A tyrosine on a strand, flanked by loops rich in aromatic side chains, marked the site addressed by this nanobody (VHH). The target was a NusG-like N-terminal domain-containing protein from Aquimarina, possibly a single domain of it.

Target sequence: MCISKPDQWYVLYVKARHERKIENLLKENQIETFLPLVKTVREWSDRKKEIEMPLFPSYIFVKINLKKDTHKVLSVKSYCFFIRFGEEFAKVHEYEINSIKLLLNMNVPMKVENYAPLLKVGEYRRIDKGALKGLNCEIIKADNENKVVVRIDSIKQNIVATVPSSCISEVVA

Starting nanobody: QLQLVESGGGLVQAGGSMRLSCAASRNIIDLTMGWHRQAPGKQRELVAKITQFETNYADSVKGRFTISRDNTKNTVYLQMNSLKVEDTAVYYCAAASLKQEFSYWGQGTQVTVSS

Every structure and binding effect described here was predicted by computation, not measured. Residues are numbered sequentially along each chain, not by an antibody scheme.

At the start, the binder's CDR2 covered target Tyr13 and Phe81, its CDR1 reached target Phe81 and Arg84, and its CDR3 spanned from target Tyr13 and Tyr59 to Arg84 and Phe85. Each candidate was built on the best design so far, the incumbent, and compared with it.

## Candidate 1: L98Y

The CDR3 substitution L98Y was predicted to be deleterious. Leu98 had rested against target Tyr13, whereas the tyrosine variant could not be placed with confidence. A larger, more polar ring may have fitted poorly, but there were no reliable contacts to confirm this. The starting design remained the incumbent.

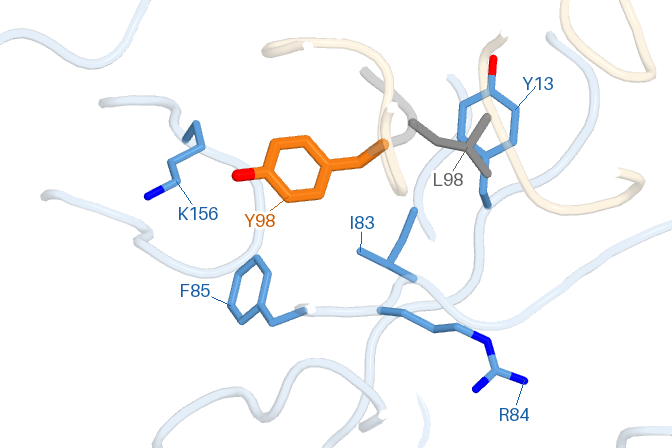
L98Y near target Tyr13, Ile83, Arg84 and Phe85, with the old side chain in gray, the new one in orange and target residues in blue. Dashes in these pictures mark polar contacts in a single prediction; the text follows the consensus of the predictions, so the two can differ.

## Candidate 2: T51L

In CDR2, T51L was predicted to be roughly neutral and was not kept. Thr51 had hydrogen-bonded to target Tyr13, which a leucine side chain cannot do. The new pose was uncertain, so it was unclear whether anything made up for that bond.

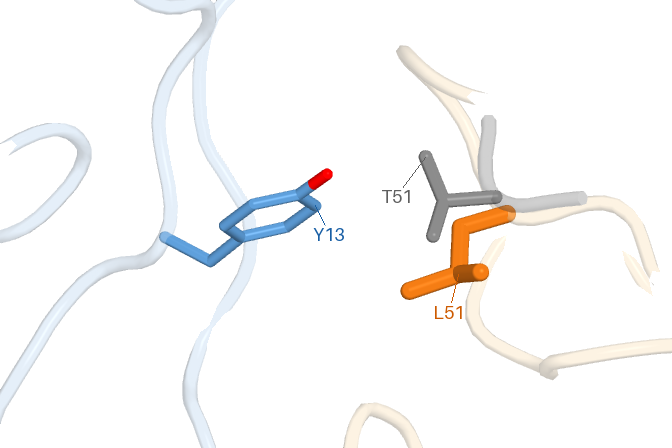
T51L beside target Tyr13.

## Candidate 3: S97H

S97H, in CDR3, was expected to enhance affinity and became the incumbent. Ser97 had hydrogen-bonded to the backbone of target Arg84. His97 instead lay against target Arg84 and Gly86 and bonded to the Gly86 backbone.

The pose also shifted. Binder Asp30 met target Phe81, binder Gln52 reached target Tyr79, and binder Glu54 hydrogen-bonded to target Tyr13, while binder Arg26 no longer sat close to the like charge of target Arg84. Both the ring's broader surface and this rearrangement may have contributed.

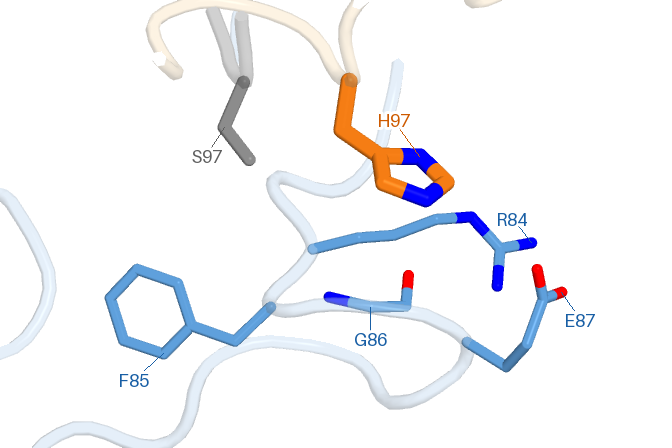
S97H with target Arg84, Phe85, Gly86 and Glu87.

## Candidate 4: I29M and K99L

Combining I29M in CDR1 with K99L in CDR3 gave a predicted loss, and neither was retained. Ile29 had touched target Tyr79 and Phe81, and Lys99 had lain along target Tyr13, Tyr59 and Ile83. No dependable pose emerged for the pair, and this candidate could not separate their effects.

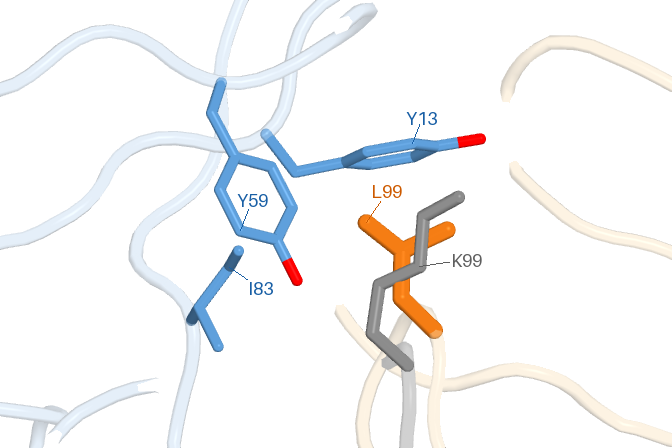
K99L with target Tyr13, Tyr59 and Ile83.

## Candidate 5: Q52P

The CDR2 substitution Q52P was predicted to be beneficial and was carried forward. Gln52 had contacted target Tyr79 and Phe81, of which Pro52 kept only Phe81. Binder Ile29 also left target Phe81, and binder Thr51 and Glu54 lost their hydrogen bonds to target Tyr13. The contacts therefore did not explain the gain. Proline restricts the backbone, and may have steadied the loop while offering a compact nonpolar face to the target ring.

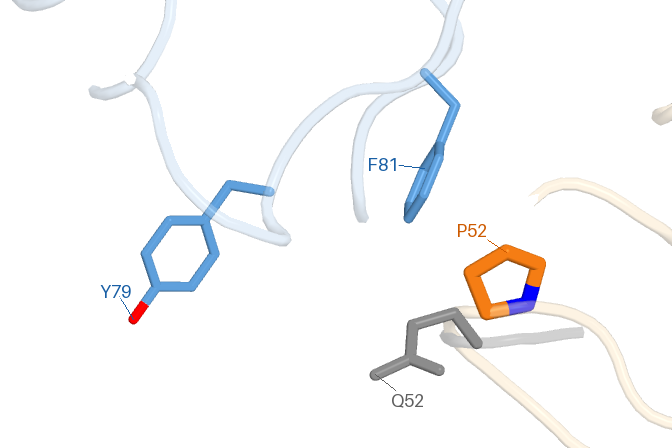
Q52P beside target Tyr79 and Phe81.

## Candidate 6: F53Y

F53Y, also in CDR2, was expected to reduce affinity. Phe53 had nestled among target Tyr13, Val14, Lys15, Tyr79 and Phe81. Tyr53 preserved most of this but traded packing against target Tyr79 for a hydrogen bond to its backbone. That bond perhaps failed to repay the cost of taking a hydroxyl out of water. Phe53 stayed.

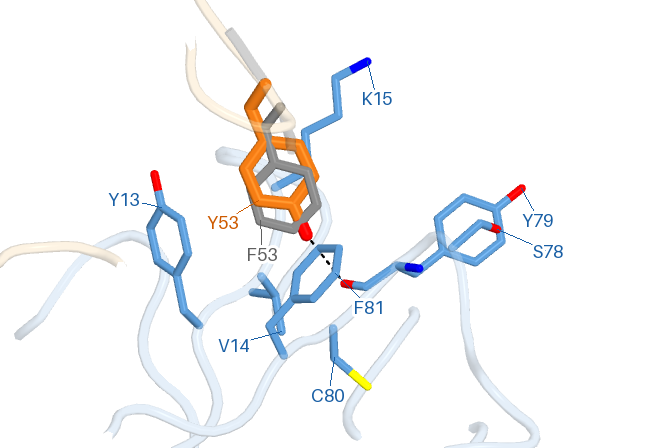
F53Y among target Tyr13, Val14, Lys15, Tyr79 and Phe81.

## Candidate 7: K99L

On its own, K99L produced a predicted loss and was set aside. Leu99 still touched target Tyr59 and Ile83 but gave up the lysine's contact with target Tyr13. Binder Thr51 gained packing and a hydrogen bond there, evidently without compensating. Lysine's long, flexible hydrocarbon stem may have spanned this surface better than a shorter, branched chain.

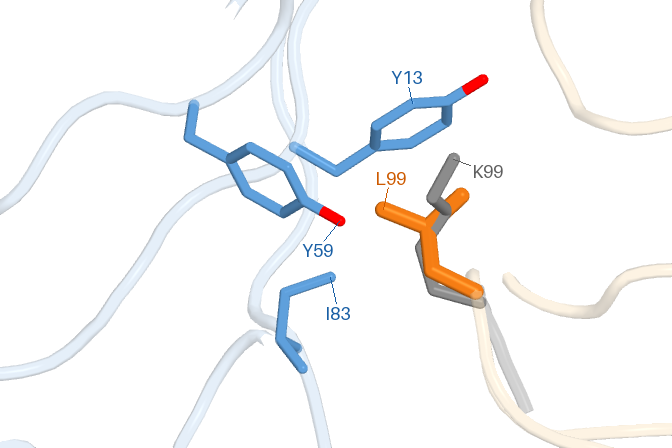
K99L against target Tyr13, Tyr59 and Ile83.

## Candidate 8: Y104R

At the end of CDR3, Y104R was predicted to be deleterious, so Tyr104 remained. Neither side chain made lasting contact with the target, and the only addition was a hydrogen bond from binder His97 to the backbone of target Arg84. The contacts left the loss unexplained, though an effect on loop shape was possible.

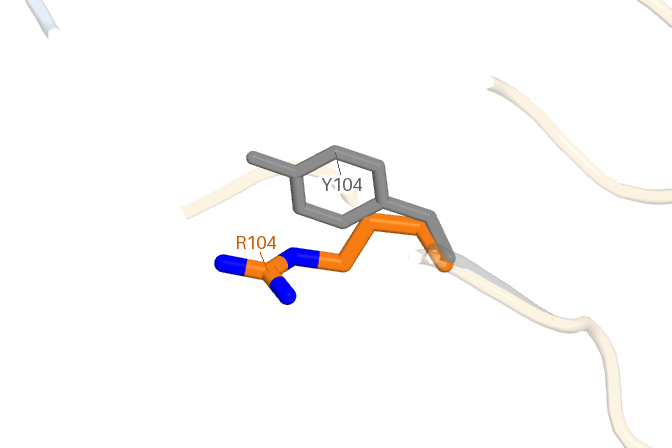
Y104R, with the old binder laid onto the new pose and no target residue near enough to draw.

## Candidate 9: Q100L

A predicted loss followed Q100L in CDR3. Gln100 had leaned on target Phe85 and hydrogen-bonded to the backbone of target Arg84. Leu100 touched target Phe85 and Lys156 but lacked the bond, which suggested that the polar link mattered more than extra nonpolar contact. The incumbent was unchanged.

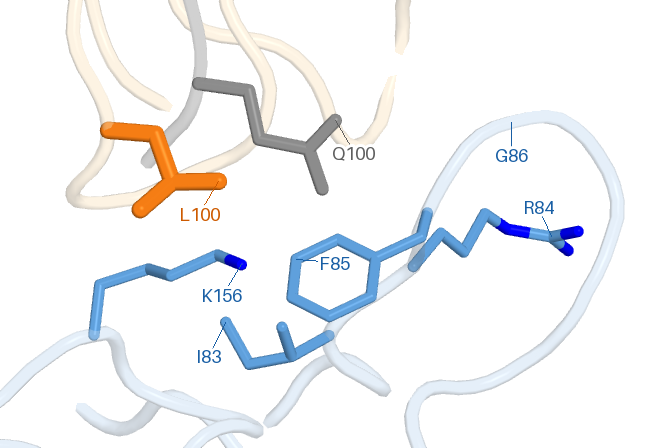
Q100L with target Arg84, Phe85 and Lys156.

## Candidate 10: R26N and H97Y

Together, R26N in CDR1 and H97Y in CDR3 were expected to enhance affinity, and both entered the incumbent. Arg26 had only grazed target Glu87, and Asn26 had no consistent partner. Tyr97 covered target Arg84 and Gly86 as histidine had, without the hydrogen bond to the Gly86 backbone. A larger ring or the removal of a positive charge could have helped, but neither substitution was tested alone.

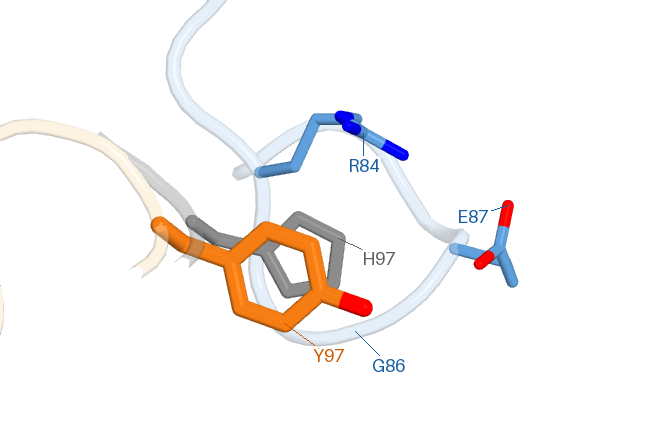
H97Y with target Arg84, Gly86 and Glu87.

## Candidate 11: L98Y and Q100W

The CDR3 pair L98Y and Q100W was predicted to be strongly deleterious and was discarded. Leu98 had contacted target Tyr13 and Phe81. Tyr98 exchanged Phe81 for target Ile83 and hydrogen-bonded to the target backbone at Phe82 and Arg84. Trp100 lost the glutamine's bond to target Arg84 but spread over target Ile83, Phe85, Ile155 and Lys156, bonding to the Ile155 backbone.

Meanwhile, binder Pro52 reached target Tyr13 and binder Lys99 lost target Ile83. Despite their new contacts, the bulky rings may have crowded the loop out of a better arrangement. Their separate shares were unknown.

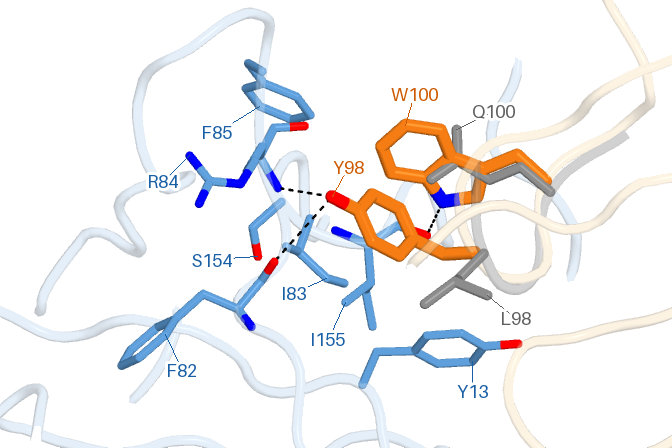
L98Y and Q100W near target Tyr13, Phe82, Ile83, Arg84, Phe85 and Ile155, with the old binder laid onto the new pose.

## Candidate 12: Y97E

Y97E was expected to reduce affinity. Where Tyr97 had lain against target Arg84 and Gly86, Glu97 merely brushed them and formed no salt bridge, although binder Thr51 regained its hydrogen bond to target Tyr13. This CDR3 position appeared to favor a flat ring over a charge complementary to the arginine, and Tyr97 was kept.

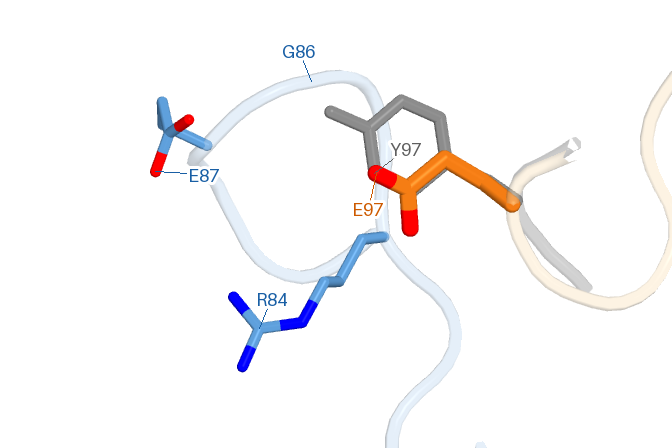
Y97E beside target Arg84, Gly86 and Glu87.

## Candidate 13: P52L

P52L in CDR2 brought a large predicted loss. Pro52 had sat against target Phe81, while the leucine variant had no trustworthy pose. Both residues are nonpolar, so proline's compactness or backbone restraint seemed the likelier advantage. The incumbent stood.

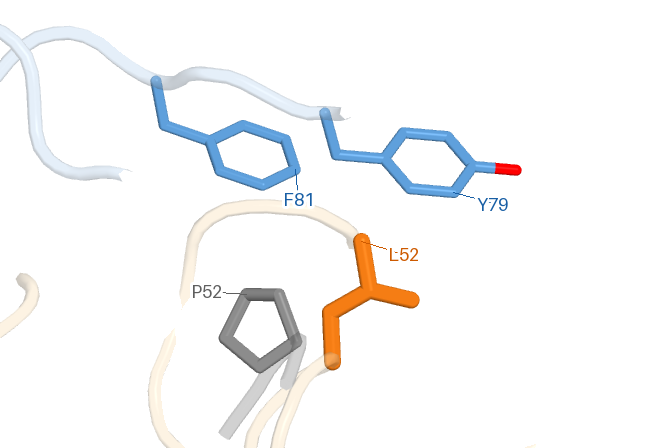
P52L with target Tyr79 and Phe81.

## Candidate 14: D30Y

The CDR1 substitution D30Y was expected to reduce affinity sharply. Asp30 had touched target Phe81 and formed a salt bridge with target Arg84. Tyr30 contacted both but had no charge to pair with the arginine, the probable reason for the loss. A new hydrogen bond from binder Tyr97 to the backbone of target Gly86 did not offset it, and Asp30 remained.

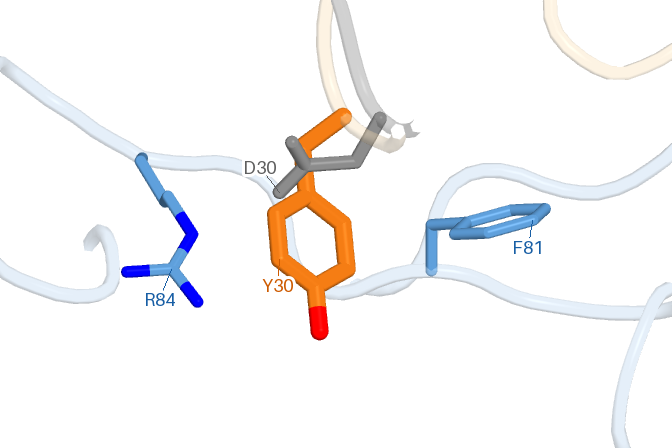
D30Y with target Phe81 and Arg84.

## Candidate 15: K99Y

In CDR3, K99Y was predicted to be strongly deleterious and was dropped. Tyr99 retained target Tyr13 but lost target Tyr59 and Ile83, and neighboring binder Leu98 came away from target Phe81. Like leucine, the rigid ring seemed unable to follow the whole surface that lysine covered.

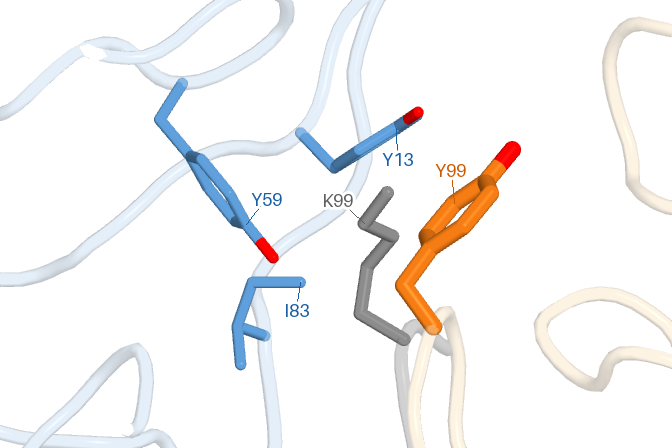
K99Y near target Tyr13, Tyr59 and Ile83.

## Candidate 16: P52M

With P52M, the predicted loss was large, and Pro52 stayed. Met52 still touched target Phe81, but contacts changed beyond CDR2. Binder Ile29 gained target Phe81, binder Leu98 exchanged Phe81 for target Ile83, and binder Lys99 lost Ile83. Binder Tyr97 also bonded to the backbone of target Gly86. A longer, flexible residue may have unsettled how the loops were seated, consistent with glutamine and leucine also ranking below proline.

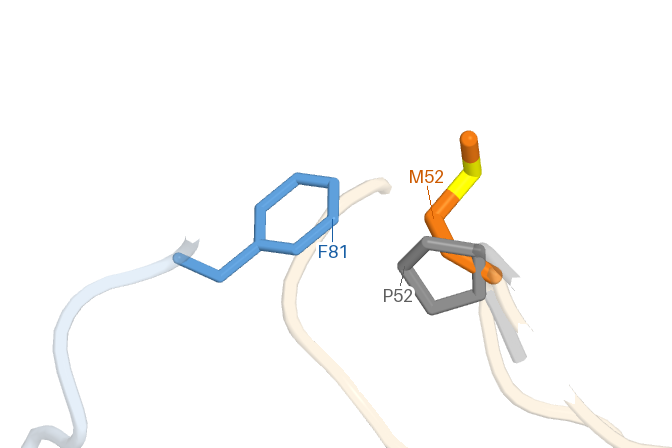
P52M beside target Phe81.

## Candidate 17: T51D

T51D in CDR2 yielded a predicted gain and joined the incumbent. Thr51 had been only in glancing contact with target Tyr13, whereas Asp51 both pressed against it and hydrogen-bonded to it. A carboxylate is a good acceptor for a tyrosine hydroxyl, and probably made a steadier bond than threonine, whose bond had come and gone between candidates. A marginal threonine bond would also fit the earlier neutral prediction for leucine.

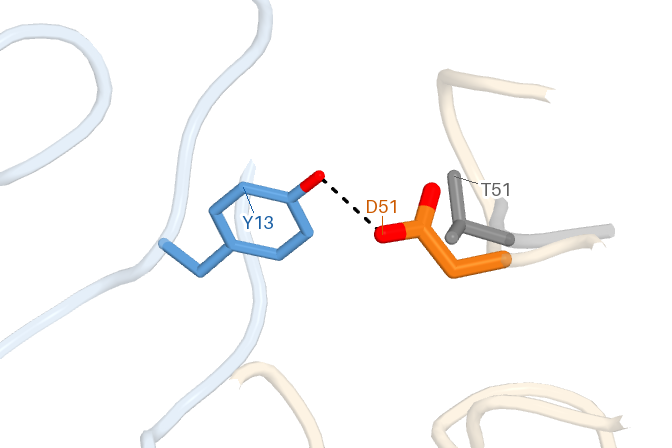
T51D with target Tyr13.

## Candidate 18: D30E

D30E in CDR1 was expected to leave affinity about unchanged. Glu30 preserved both the contact with target Phe81 and the salt bridge to target Arg84, and binder Gln100 added a hydrogen bond to target Lys156. Charge appeared to matter more here than side-chain length. The incumbent kept Asp30.

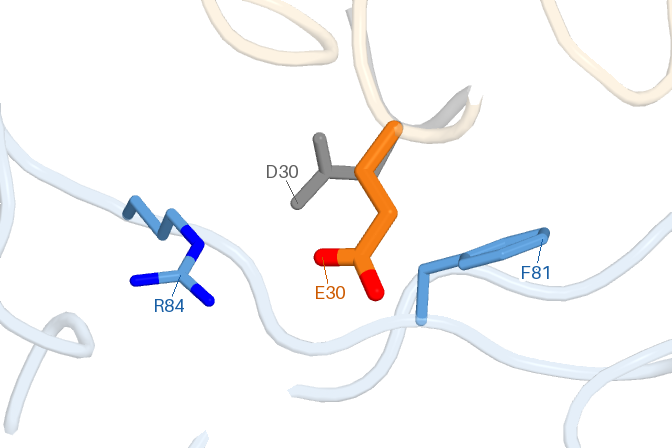
D30E beside target Phe81 and Arg84.

## What the predictions favored

The best design overall was candidate 17, which carried R26N, T51D, Q52P and S97Y relative to the start and ranked far above it in the predictions.

Final nanobody: QLQLVESGGGLVQAGGSMRLSCAASNNIIDLTMGWHRQAPGKQRELVAKIDPFETNYADSVKGRFTISRDNTKNTVYLQMNSLKVEDTAVYYCAAAYLKQEFSYWGQGTQVTVSS

Its interface was modelled with confidence and included a hydrogen bond from binder Tyr97 to target Glu87.

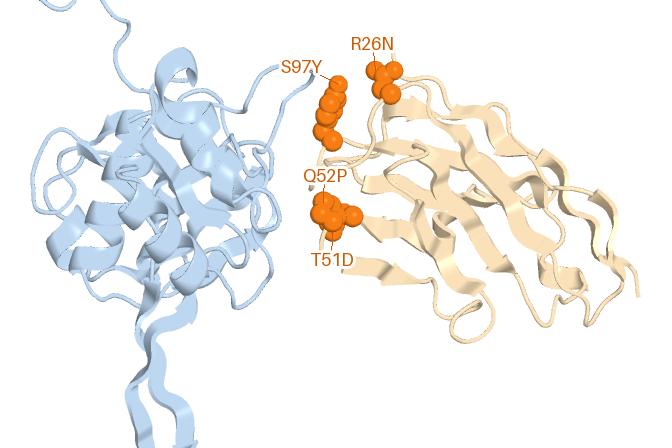
The whole final complex, with the target in pale blue, the binder in pale orange and side chains that differ from the start as orange spheres.

The predictions favored close packing on the target's aromatic rings, supported by well-placed polar groups. In CDR1, that meant an acid at position 30, either aspartate or glutamate, to pair with target Arg84. In CDR2, it meant Asp51 as a hydrogen-bond acceptor for target Tyr13, compact Pro52 against target Phe81, and the plain ring of Phe53 among target Tyr13, Val14, Lys15, Tyr79 and Phe81. In CDR3, they favored a ring at 97 over target Arg84 and Gly86, aliphatic Leu98 on target Tyr13 and Phe81, long and flexible Lys99 across target Tyr13, Tyr59 and Ile83, and polar Gln100 bonded to the backbone of target Arg84.

On the binder, the predictions disfavored trading the acid at 30 for a ring, longer chains at 52, a hydroxyl at 53, glutamate at 97, tyrosine at 98, leucine or tyrosine at 99, leucine at 100 and arginine at 104. Paired bulky aromatics at 98 and 100 were strongly disfavored even though they touched more of the target.